# Mutating a helical minibinder against RsbX

The target is RsbX, a bacterial phosphoserine phosphatase. The site addressed here is a strand rich in arginine and lysine, the loop that follows it, and a nearby helical patch. The binder is a 78-residue minibinder that meets this surface with its first and third helices.

Target sequence: MIRTKHIDISVFQKVKHGNVDCGDSYFYYQEGDYFICVIVDGLGSGTLANESSQAVVNVIKSNPFMSITEMIRLSNHALIGKRGVVLGILQLNLKTEQFTYSSIGNIGLMTINSDGRKRRNIPMSGYLGGYLPKAKVINGTFKTDTIFIMFSDGVLAHELTDRLFDKQSVYEITEAFASKMEPTRDDDTTLAVMKYI

Starting binder sequence: MLSEEEVEEKRAELEDLDEEFLDLEDSKASKEDIKKELSKLKKKVQKVQQEVKDYPQFDKFIEDLLAMIKILSKELSQ

Predicted starting complex, target first:
């Protein structure tokens, strides 16, 4: 029996210590062979950062498969009068097994191949919300059992360790991350773990 | 000053050095052998750090990588 192609996803999010509203927002969606995951981190923290990150998520949510150029343009417009954001956008085509990762600012991507080899990408500096910046764009391929990890800069480097990736499911990975992370967060924290099944 | 092409070459080099760290973290070699390779890796990272000192987009990544090398080296010494 041929297994149905899909992306399993689990997201961990925790608000900055002392705040009610998380400045990070996320969105993911799959339709047919196309999958998107977005993390948006509003500059600063609290309610105003949340309003900015939500504004961008709402733009992308209204048409999740528009071009990256249009996403960035419309999101920049939606941020007029609001704080800027940083964002990462992962797009997977399950039919062609090609991915695109587009980022403005410090949203990280780690990929783990089916053979266990890991790669972390260096995000560009900058933010959206002003004049229009260039996004950093990475293209690649993937296959069954590839893991993608997107994370805001509230995730500490030492928290992304080997033992997280011994786990079988995205839920187990996010639970292991949550159990090991430092108890008081100096920043809003978002980690999205995705696996191609 | 580095050209755009040279900056991208440094980015790729740093990503390769980070992958080398992650491989060492997974390694089944002796603690002594891993510590030796971490010392060599640290020197490679510090060399790139100097070469890109005027490019602050690399600062956080380099600082995080050096910190992780230090942490693993300390753990292997215990």
């Amino acid at each position: 029996m041929i297994r149905t192609k899909h992306i399993d996803i689990s997201v961990f999010q925790k608000v900055k210590h002392g705040n009610v509203d998380c400045g990070d927002s996320y969105f993911y969606y799959q339709e047919g062979d196309y999958f998107i995951c977005v993390i948006v981190d509003g500059l600063g923290s609290g309610t105003l950062a949340n309003e900015s990150s939500q504004a961008v998520v709402n733009v992308i949510k209204s048409n999740p498969f528009m071009s990256i150029t249009e996403m960035i343009r419309l999101s920049n417009h939606a941020l007029i009068g609001k704080r800027g954001v940083v964002l990462g956008i992962l797009q997977l085509n399950l039919k062609t097994e090609q991915f695109t990762y587009s980022s403005i600012g410090n949203i990280g991507l780690m990929t783990i191949n089916s053979d266990g080899r890991k790669r972390r990408n260096i995000p560009m500096s900058g933010y959206l919300g002003g004049y229009l910046p260039k996004a950093k764009v990475i293209n690649g391929t993937f296959k069954t059992d590839t893991i993608f990890i997107m994370f805001s800069d509230g995730v500490l480097a030492h928290e992304l360790t080997d033992r997280l990736f011994d786990k079988q499911s995205v839920y187990e990975i996010t639970e292991a991350f949550a159990s090991k992370m430092e108890p008081t967060r100096d920043d809003d924290t978002t980690l999205a773990v995705m696996k191609y099944i | 000053m580095l050209s755009e092409e040279e900056v991208e070459e440094k980015r790729a080099e740093l990503e390769d050095l980070d992958e080398e760290f992650l491989d060492l973290e997974d390694s089944k070699a002796s603690k002594e052998d891993i510590k030796k390779e971490l010392s060599k890796l640290k020197k490679k990272v510090q060399k790139v750090q100097q070469e890109v000192k005027d490019y602050p987009q690399f600062d956080k990544f380099i600082e995080d990588l050096l910190a992780m090398i230090k942490i693993l080296s300390k753990e292997l010494s215990q």

All structures and binding effects here are computed, not measured, and may be mistaken.

In the starting model, acidic side chains on binder helix 1 face the target's Arg117, Lys118, Arg119 and Arg120. Binder helices 1 and 3 both touch target Ile122 in the loop, and helix 3 also reaches target Ala157 in the helical patch. Each variant is made from the current lead, meaning the best design so far, and is compared with it.

## The basic strand and binder helix 2

After Asp18→Thr, the binder is predicted to lose affinity relative to the starting design. Binder Asp18, on helix 1, forms a salt bridge with target Arg120. With threonine there, the binder cannot be placed reliably on the target, so its new contacts are unknown. Threonine is uncharged and its branched side chain is a mediocre fit for a helix, either of which could contribute. Aspartate stays.

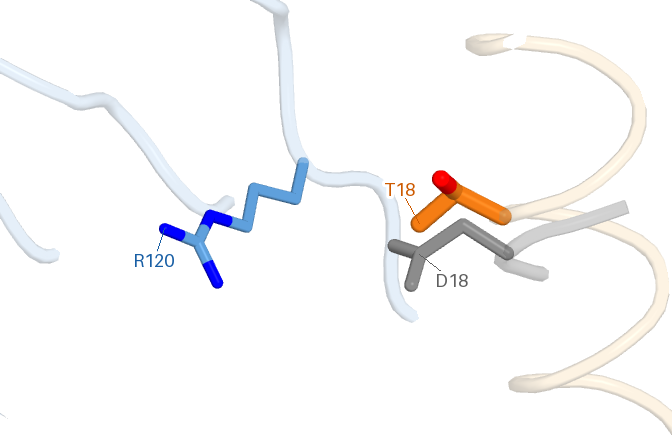
Close-up of Asp18→Thr beside target Arg120, with the old side chain in gray, the new one in orange and the target residue in blue. Here and below, any dashes link polar atoms that lie close in one sampled model; the text counts only contacts that most of the models share.

All told, the Gln49→Lys variant is expected to bind about as well as the current lead. Position 49 lies on binder helix 2, where neither glutamine nor lysine keeps up a contact with RsbX. The added positive charge probably sits too far from the site to matter. The mutation is not kept.

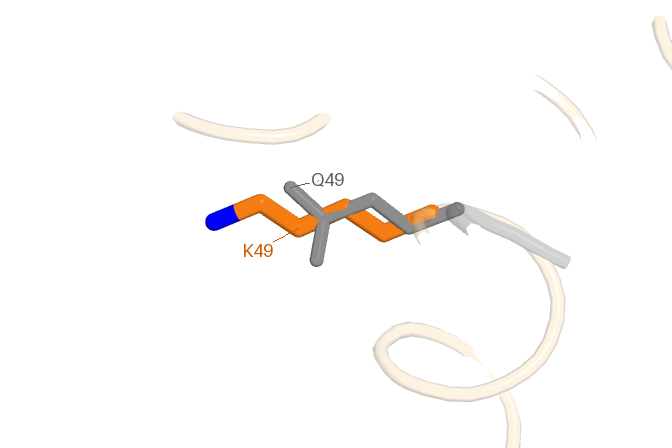
Close-up of Gln49→Lys, with no target residue near enough to be drawn.

Glu15→Trp weakens predicted binding. Binder Glu15, on helix 1, pairs its charge with target Arg119, rests against target Asn121 and Ile122, and hydrogen-bonds to the backbone of that isoleucine. The tryptophan variant yields no dependable bound arrangement. A plausible reading is that a bulky, neutral ring cannot replace the polar interactions of a carboxylate. The starting design remains the current lead.

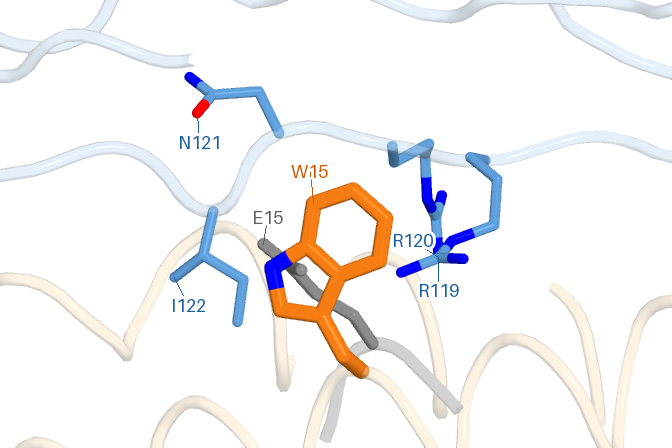
Close-up of Glu15→Trp with target Arg119, Arg120, Asn121 and Ile122.

## The two ends of the helix 1 contact face

As a variant of the current lead, Glu25→Asn is predicted to be a much stronger binder. Binder Glu25 holds a negative charge close to target Asp162. Asparagine removes that charge and forms a hydrogen bond with the backbone of target Thr161. Elsewhere, binder Glu19 now lies against target Arg119, while binder Asp26 comes near the like-charged target Asp166.

Trading a repulsion for a hydrogen bond probably outweighs that new unfavorable pairing. Helix 1 runs from a basic surface toward an acidic edge, and a neutral polar group appears to suit this position at the edge. The variant becomes the current lead.

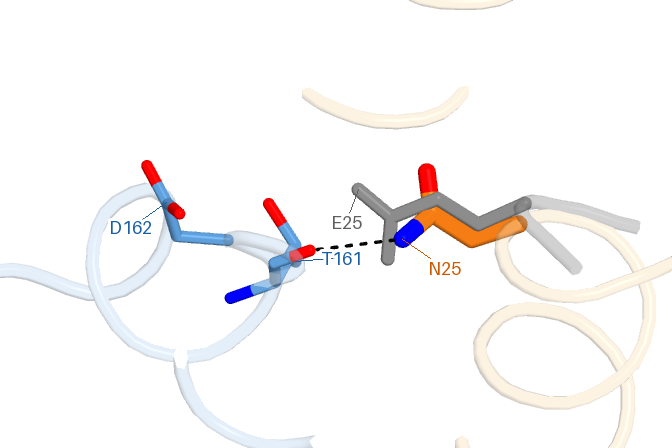
Close-up of Glu25→Asn with target Thr161 and Asp162.

The binder with Ala12→Glu is expected to bind more avidly than the current lead. On helix 1, both the alanine and the glutamate only graze target Arg119, so direct contacts do not explain the gain. Longer-range attraction to the basic strand is one possibility. Glu12 is carried forward in the binder alongside Asn25.

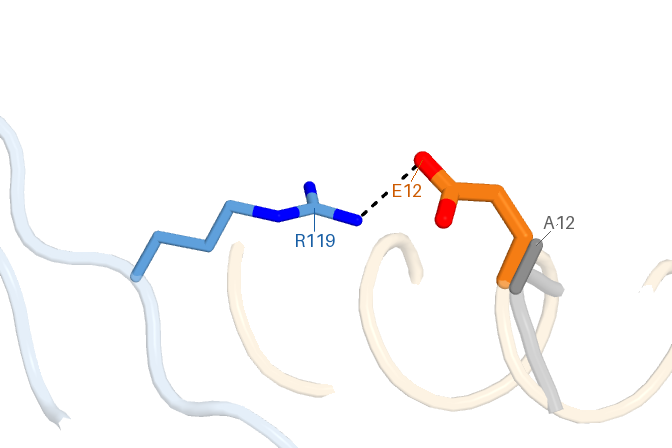
Close-up of Ala12→Glu with target Arg119.

In the Glu8→Ala variant, modelled recognition of the target is far poorer. In the current lead, Glu8 sits early in helix 1 and forms a salt bridge with target Lys136. Alanine makes no lasting contact, and farther along the helix binder Leu22 loses touch with target Arg120. The charge pair may hold this end of the helix in place and so help seat the rest. Glutamate is retained.

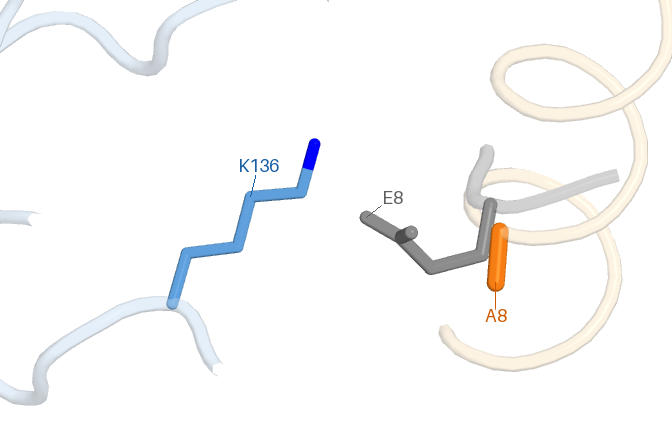
Close-up of Glu8→Ala with target Lys136.

## Around target Arg120 and Ile122

After Asp18→Glu, the binder shows a large computed loss in affinity relative to the current lead. The salt bridge to target Arg120 survives, and both the new glutamate and binder Phe61 now press against that arginine. However, binder Leu22 parts from target Arg120, and binder Met68 from target His158.

The extra methylene may disturb the surrounding packing even though the charge is preserved. Taken with the threonine result, this suggests that position 18 needs both a negative charge and a short reach. Aspartate stays again.

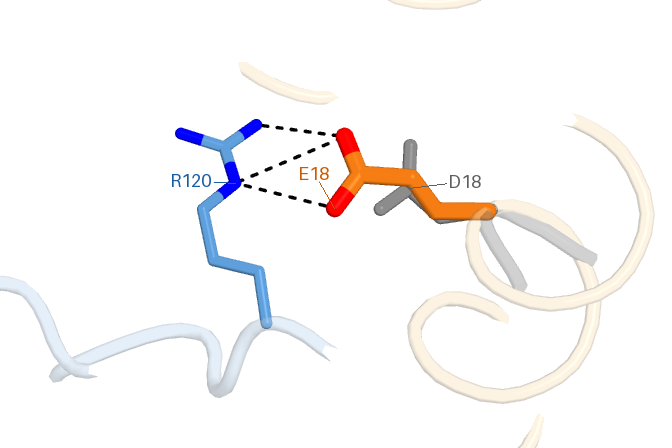
Close-up of Asp18→Glu with target Arg120.

Overall, the variant combining Leu22→Phe and Leu65→Thr is predicted to bind more strongly. On binder helix 1, leucine lies against target Lys118 and Arg120. Phenylalanine gives up the arginine, keeps the lysine, and extends to target Met110, Leu160 and Thr161. On binder helix 3, Leu65 has no persistent target contact, and threonine just brushes target Arg120.

Nearby, binder Glu15 gains a hydrogen bond to target Asn121, while binder Asp18 and Glu19 settle against target Arg120 and Arg117, respectively. A ring that reaches nonpolar side chains between the strands and the helical patch is an appealing explanation, but neither mutation is tested alone, so the credit cannot be assigned. Both enter the current lead.

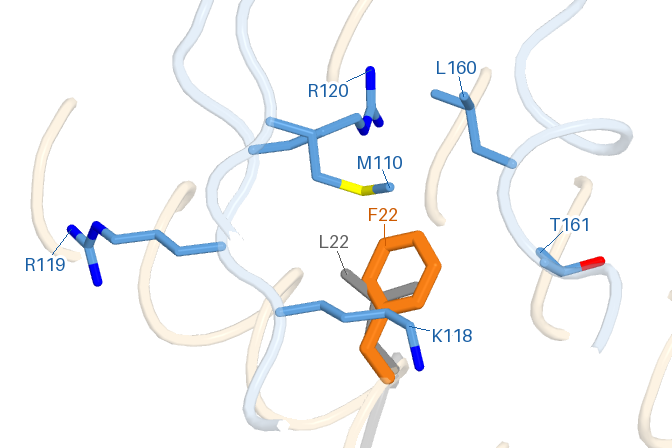
Close-up of Leu22→Phe with target Met110, Lys118, Arg119, Arg120, Leu160 and Thr161.

Gln57→Met has essentially no effect on predicted binding. On binder helix 3, glutamine skims target Ile122, and methionine makes similarly faint contact with target Ile122, Pro123 and Ser125. A more hydrophobic side chain probably gains little when it buries so little surface. The current lead is unchanged.

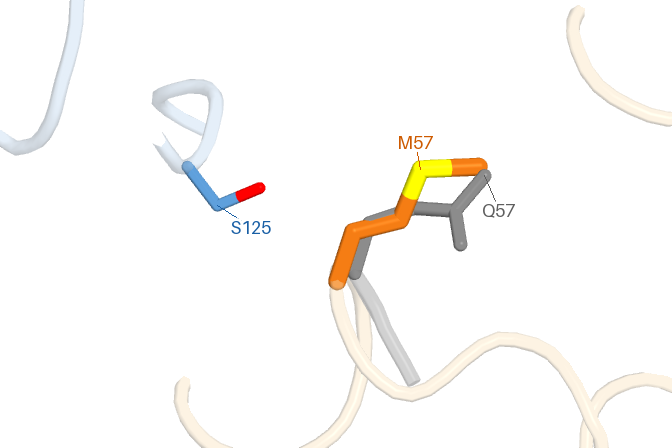
Close-up of Gln57→Met with target Ser125.

Set against the current lead, Phe61→Leu is modelled as a much weaker binder. Binder Phe61, on helix 3, spans target Arg120 and Ile122, whereas leucine reaches only the isoleucine. Binder Leu14 also comes away from target Ile122, binder Met68 leaves target His158, and binder Glu15 loses its hydrogen bond to target Asn121.

A new salt bridge from binder Asp64 to target Arg120 and a backbone hydrogen bond between binder Asn25 and target Arg163 do not compensate. The broad aromatic ring seems to support packing across both binder helices, and it is kept.

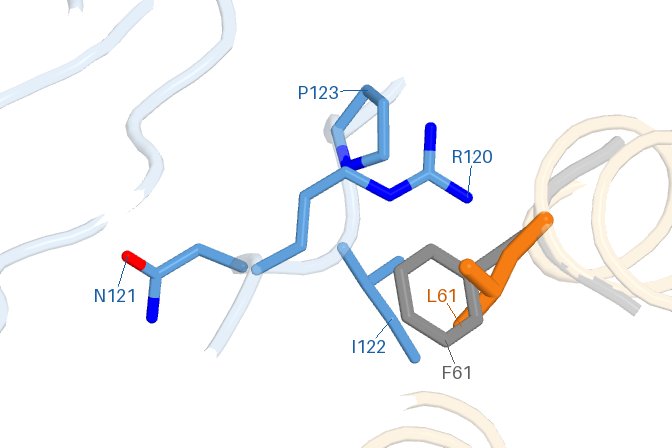
Close-up of Phe61→Leu with target Arg120, Asn121, Ile122 and Pro123.

## The middle of helix 1 and the periphery

The binder with Phe21→Tyr is expected to bind less avidly than the current lead. Either ring, projecting from helix 1, rests on target Thr161. With tyrosine, though, binder Phe22 loses contact with target Leu160 and binder Met68 with target His158. Accommodating the added hydroxyl may shift the binder against the helical patch. The mutation is dropped.

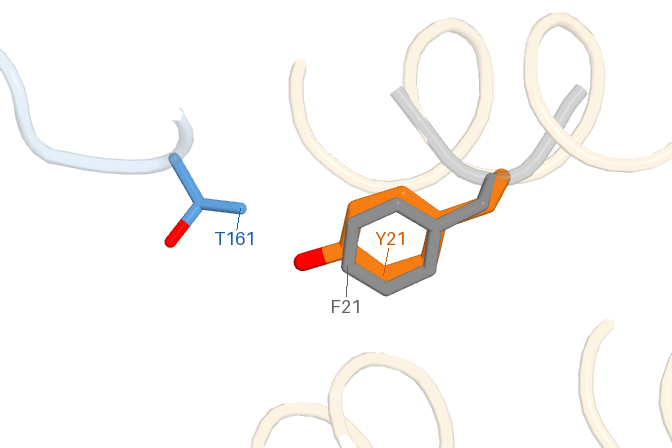
Close-up of Phe21→Tyr with target Thr161.

In the Glu15→Asn variant, predicted recognition of RsbX is poorer. Asparagine touches target Arg119 and Ile122, but the salt bridge is gone, as are the hydrogen bonds to target Asn121 and the Ile122 backbone. Binder Asp18 also fits less closely against target Arg120. Since a small amide and a large ring both fall short, glutamate's combination of charge and length is probably what suits this position. It stays.

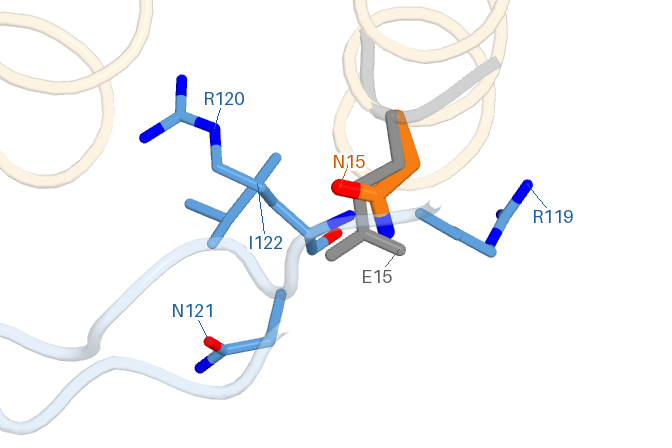
Close-up of Glu15→Asn with target Arg119, Arg120, Asn121 and Ile122.

After Gln49→Lys and Gln57→Met together, computed affinity is roughly on a par with the current lead. Binder position 49 remains out of contact, and binder Met57 only brushes target Ile122 and Ser125. Binder Asp18 loses its snug packing against target Arg120 without evident cost. These mutations appear as neutral together as they do apart, and neither is kept.

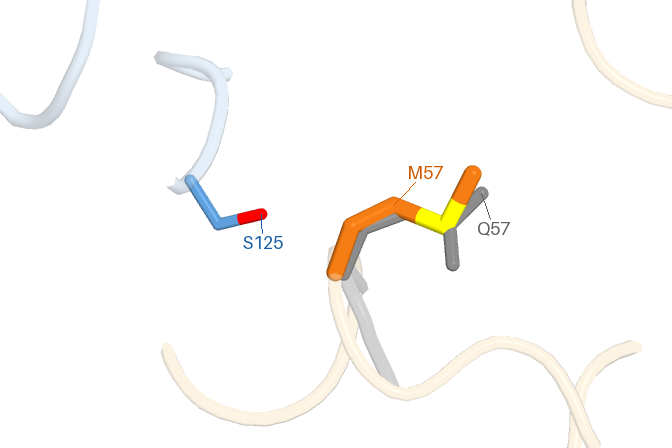
Close-up of Gln57→Met with target Ser125.

All told, the Glu19→Trp variant binds far more weakly in the prediction. Binder Glu19, on helix 1, lies against target Arg117 and Arg119 and forms salt bridges with them. Tryptophan retains only packing against target Arg117. An indole ring can stack on arginine, but here that apparently cannot replace a negative charge shared by neighboring positive side chains. Glutamate is retained.

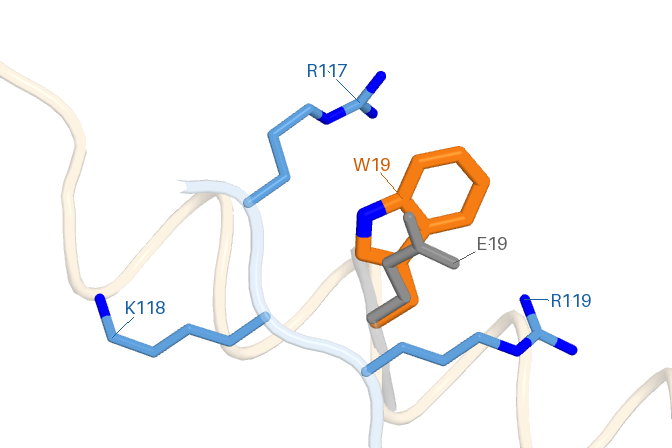
Close-up of Glu19→Trp with target Arg117, Lys118 and Arg119.

Arg11→Val combined with Phe22→Thr greatly weakens modelled binding. Both positions are on binder helix 1. Valine keeps the arginine's contact with target Ile122 and gives up both its packing and its like-charge proximity to target Lys136. Threonine touches only target Lys118, abandoning target Met110, Leu160 and Thr161. Packing is also lost between binder Asp18 and target Arg120, and between binder Ile71 and target His158, although binder Asn25 gains a backbone hydrogen bond with target Arg163.

The smaller side chains probably sacrifice more in packing than they recover by easing repulsion, but their separate effects are unknown. Neither is carried forward.

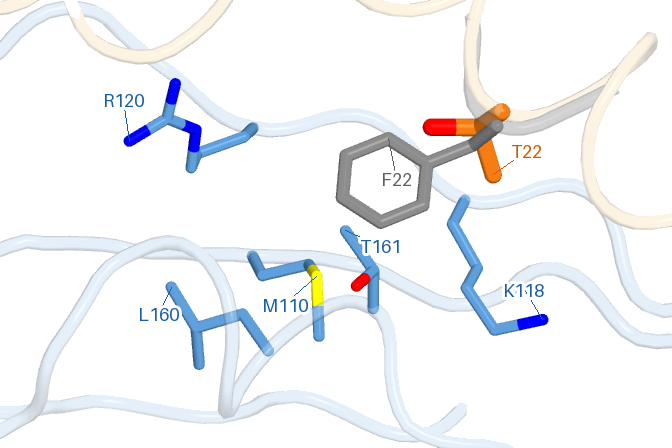
Close-up of Phe22→Thr with target Met110, Lys118, Arg120, Leu160 and Thr161.

As a variant of the current lead, Lys35→Ile with Gln57→Met is predicted to be about equally effective. Position 35, on binder helix 2, has no stable contact with RsbX as either residue, and binder Met57 again only grazes target Ile122. Such marginal involvement is consistent with the unchanged result, and the current lead stands.

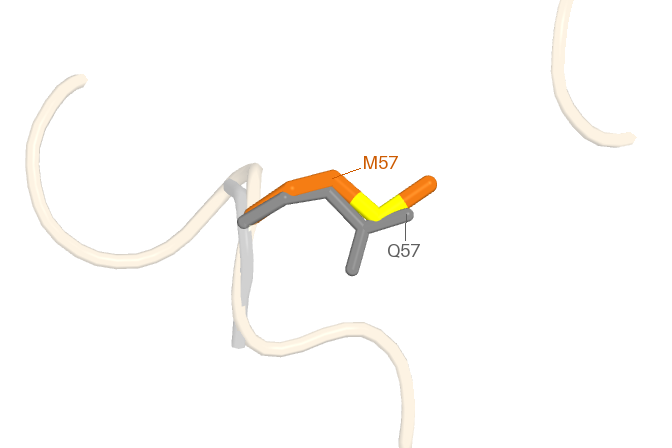
Close-up of Gln57→Met, with no target residue close enough to appear.

## The whole interface

The best design overall carries Ala12→Glu, Leu22→Phe, Glu25→Asn and Leu65→Thr. It is predicted to bind far better than the starting design, and its interface is modelled with confidence.

Final binder sequence: MLSEEEVEEKREELEDLDEEFFDLNDSKASKEDIKKELSKLKKKVQKVQQEVKDYPQFDKFIEDTLAMIKILSKELSQ

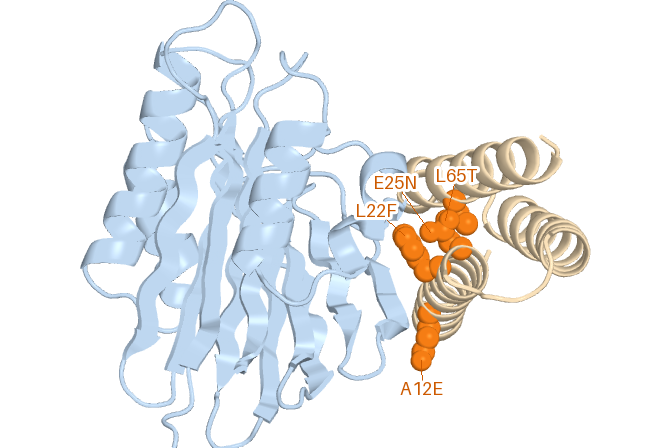
The final complex, with the target in pale blue, the binder in pale orange and the side chains that differ from the start as orange spheres.

The predictions favor an acidic face on binder helix 1, matched in position and length to the target's basic residues. Binder Glu8 pairs with target Lys136, binder Glu15 with target Arg119, binder Asp18 with target Arg120, and binder Glu19 with target Arg117 and Arg119. Glutamate is also favored at position 12 despite its slight contact. At position 25, near target Asp162, the preference is for a neutral hydrogen-bonding side chain such as asparagine.

The favored designs also place phenylalanine at binder position 61, over target Arg120 and Ile122, and at position 21, on target Thr161. Phenylalanine at position 22 fits the same picture, though its evidence comes only from paired mutations. The substitutions tried at binder positions 35, 49 and 57 make little difference.

The predictions argue against removing the acids at binder positions 8, 15, 18 and 19, or placing a negative charge at position 25. They also disfavor seemingly conservative swaps in the closely packed center: lengthening binder Asp18, shrinking binder Phe61, or adding a hydroxyl to binder Phe21.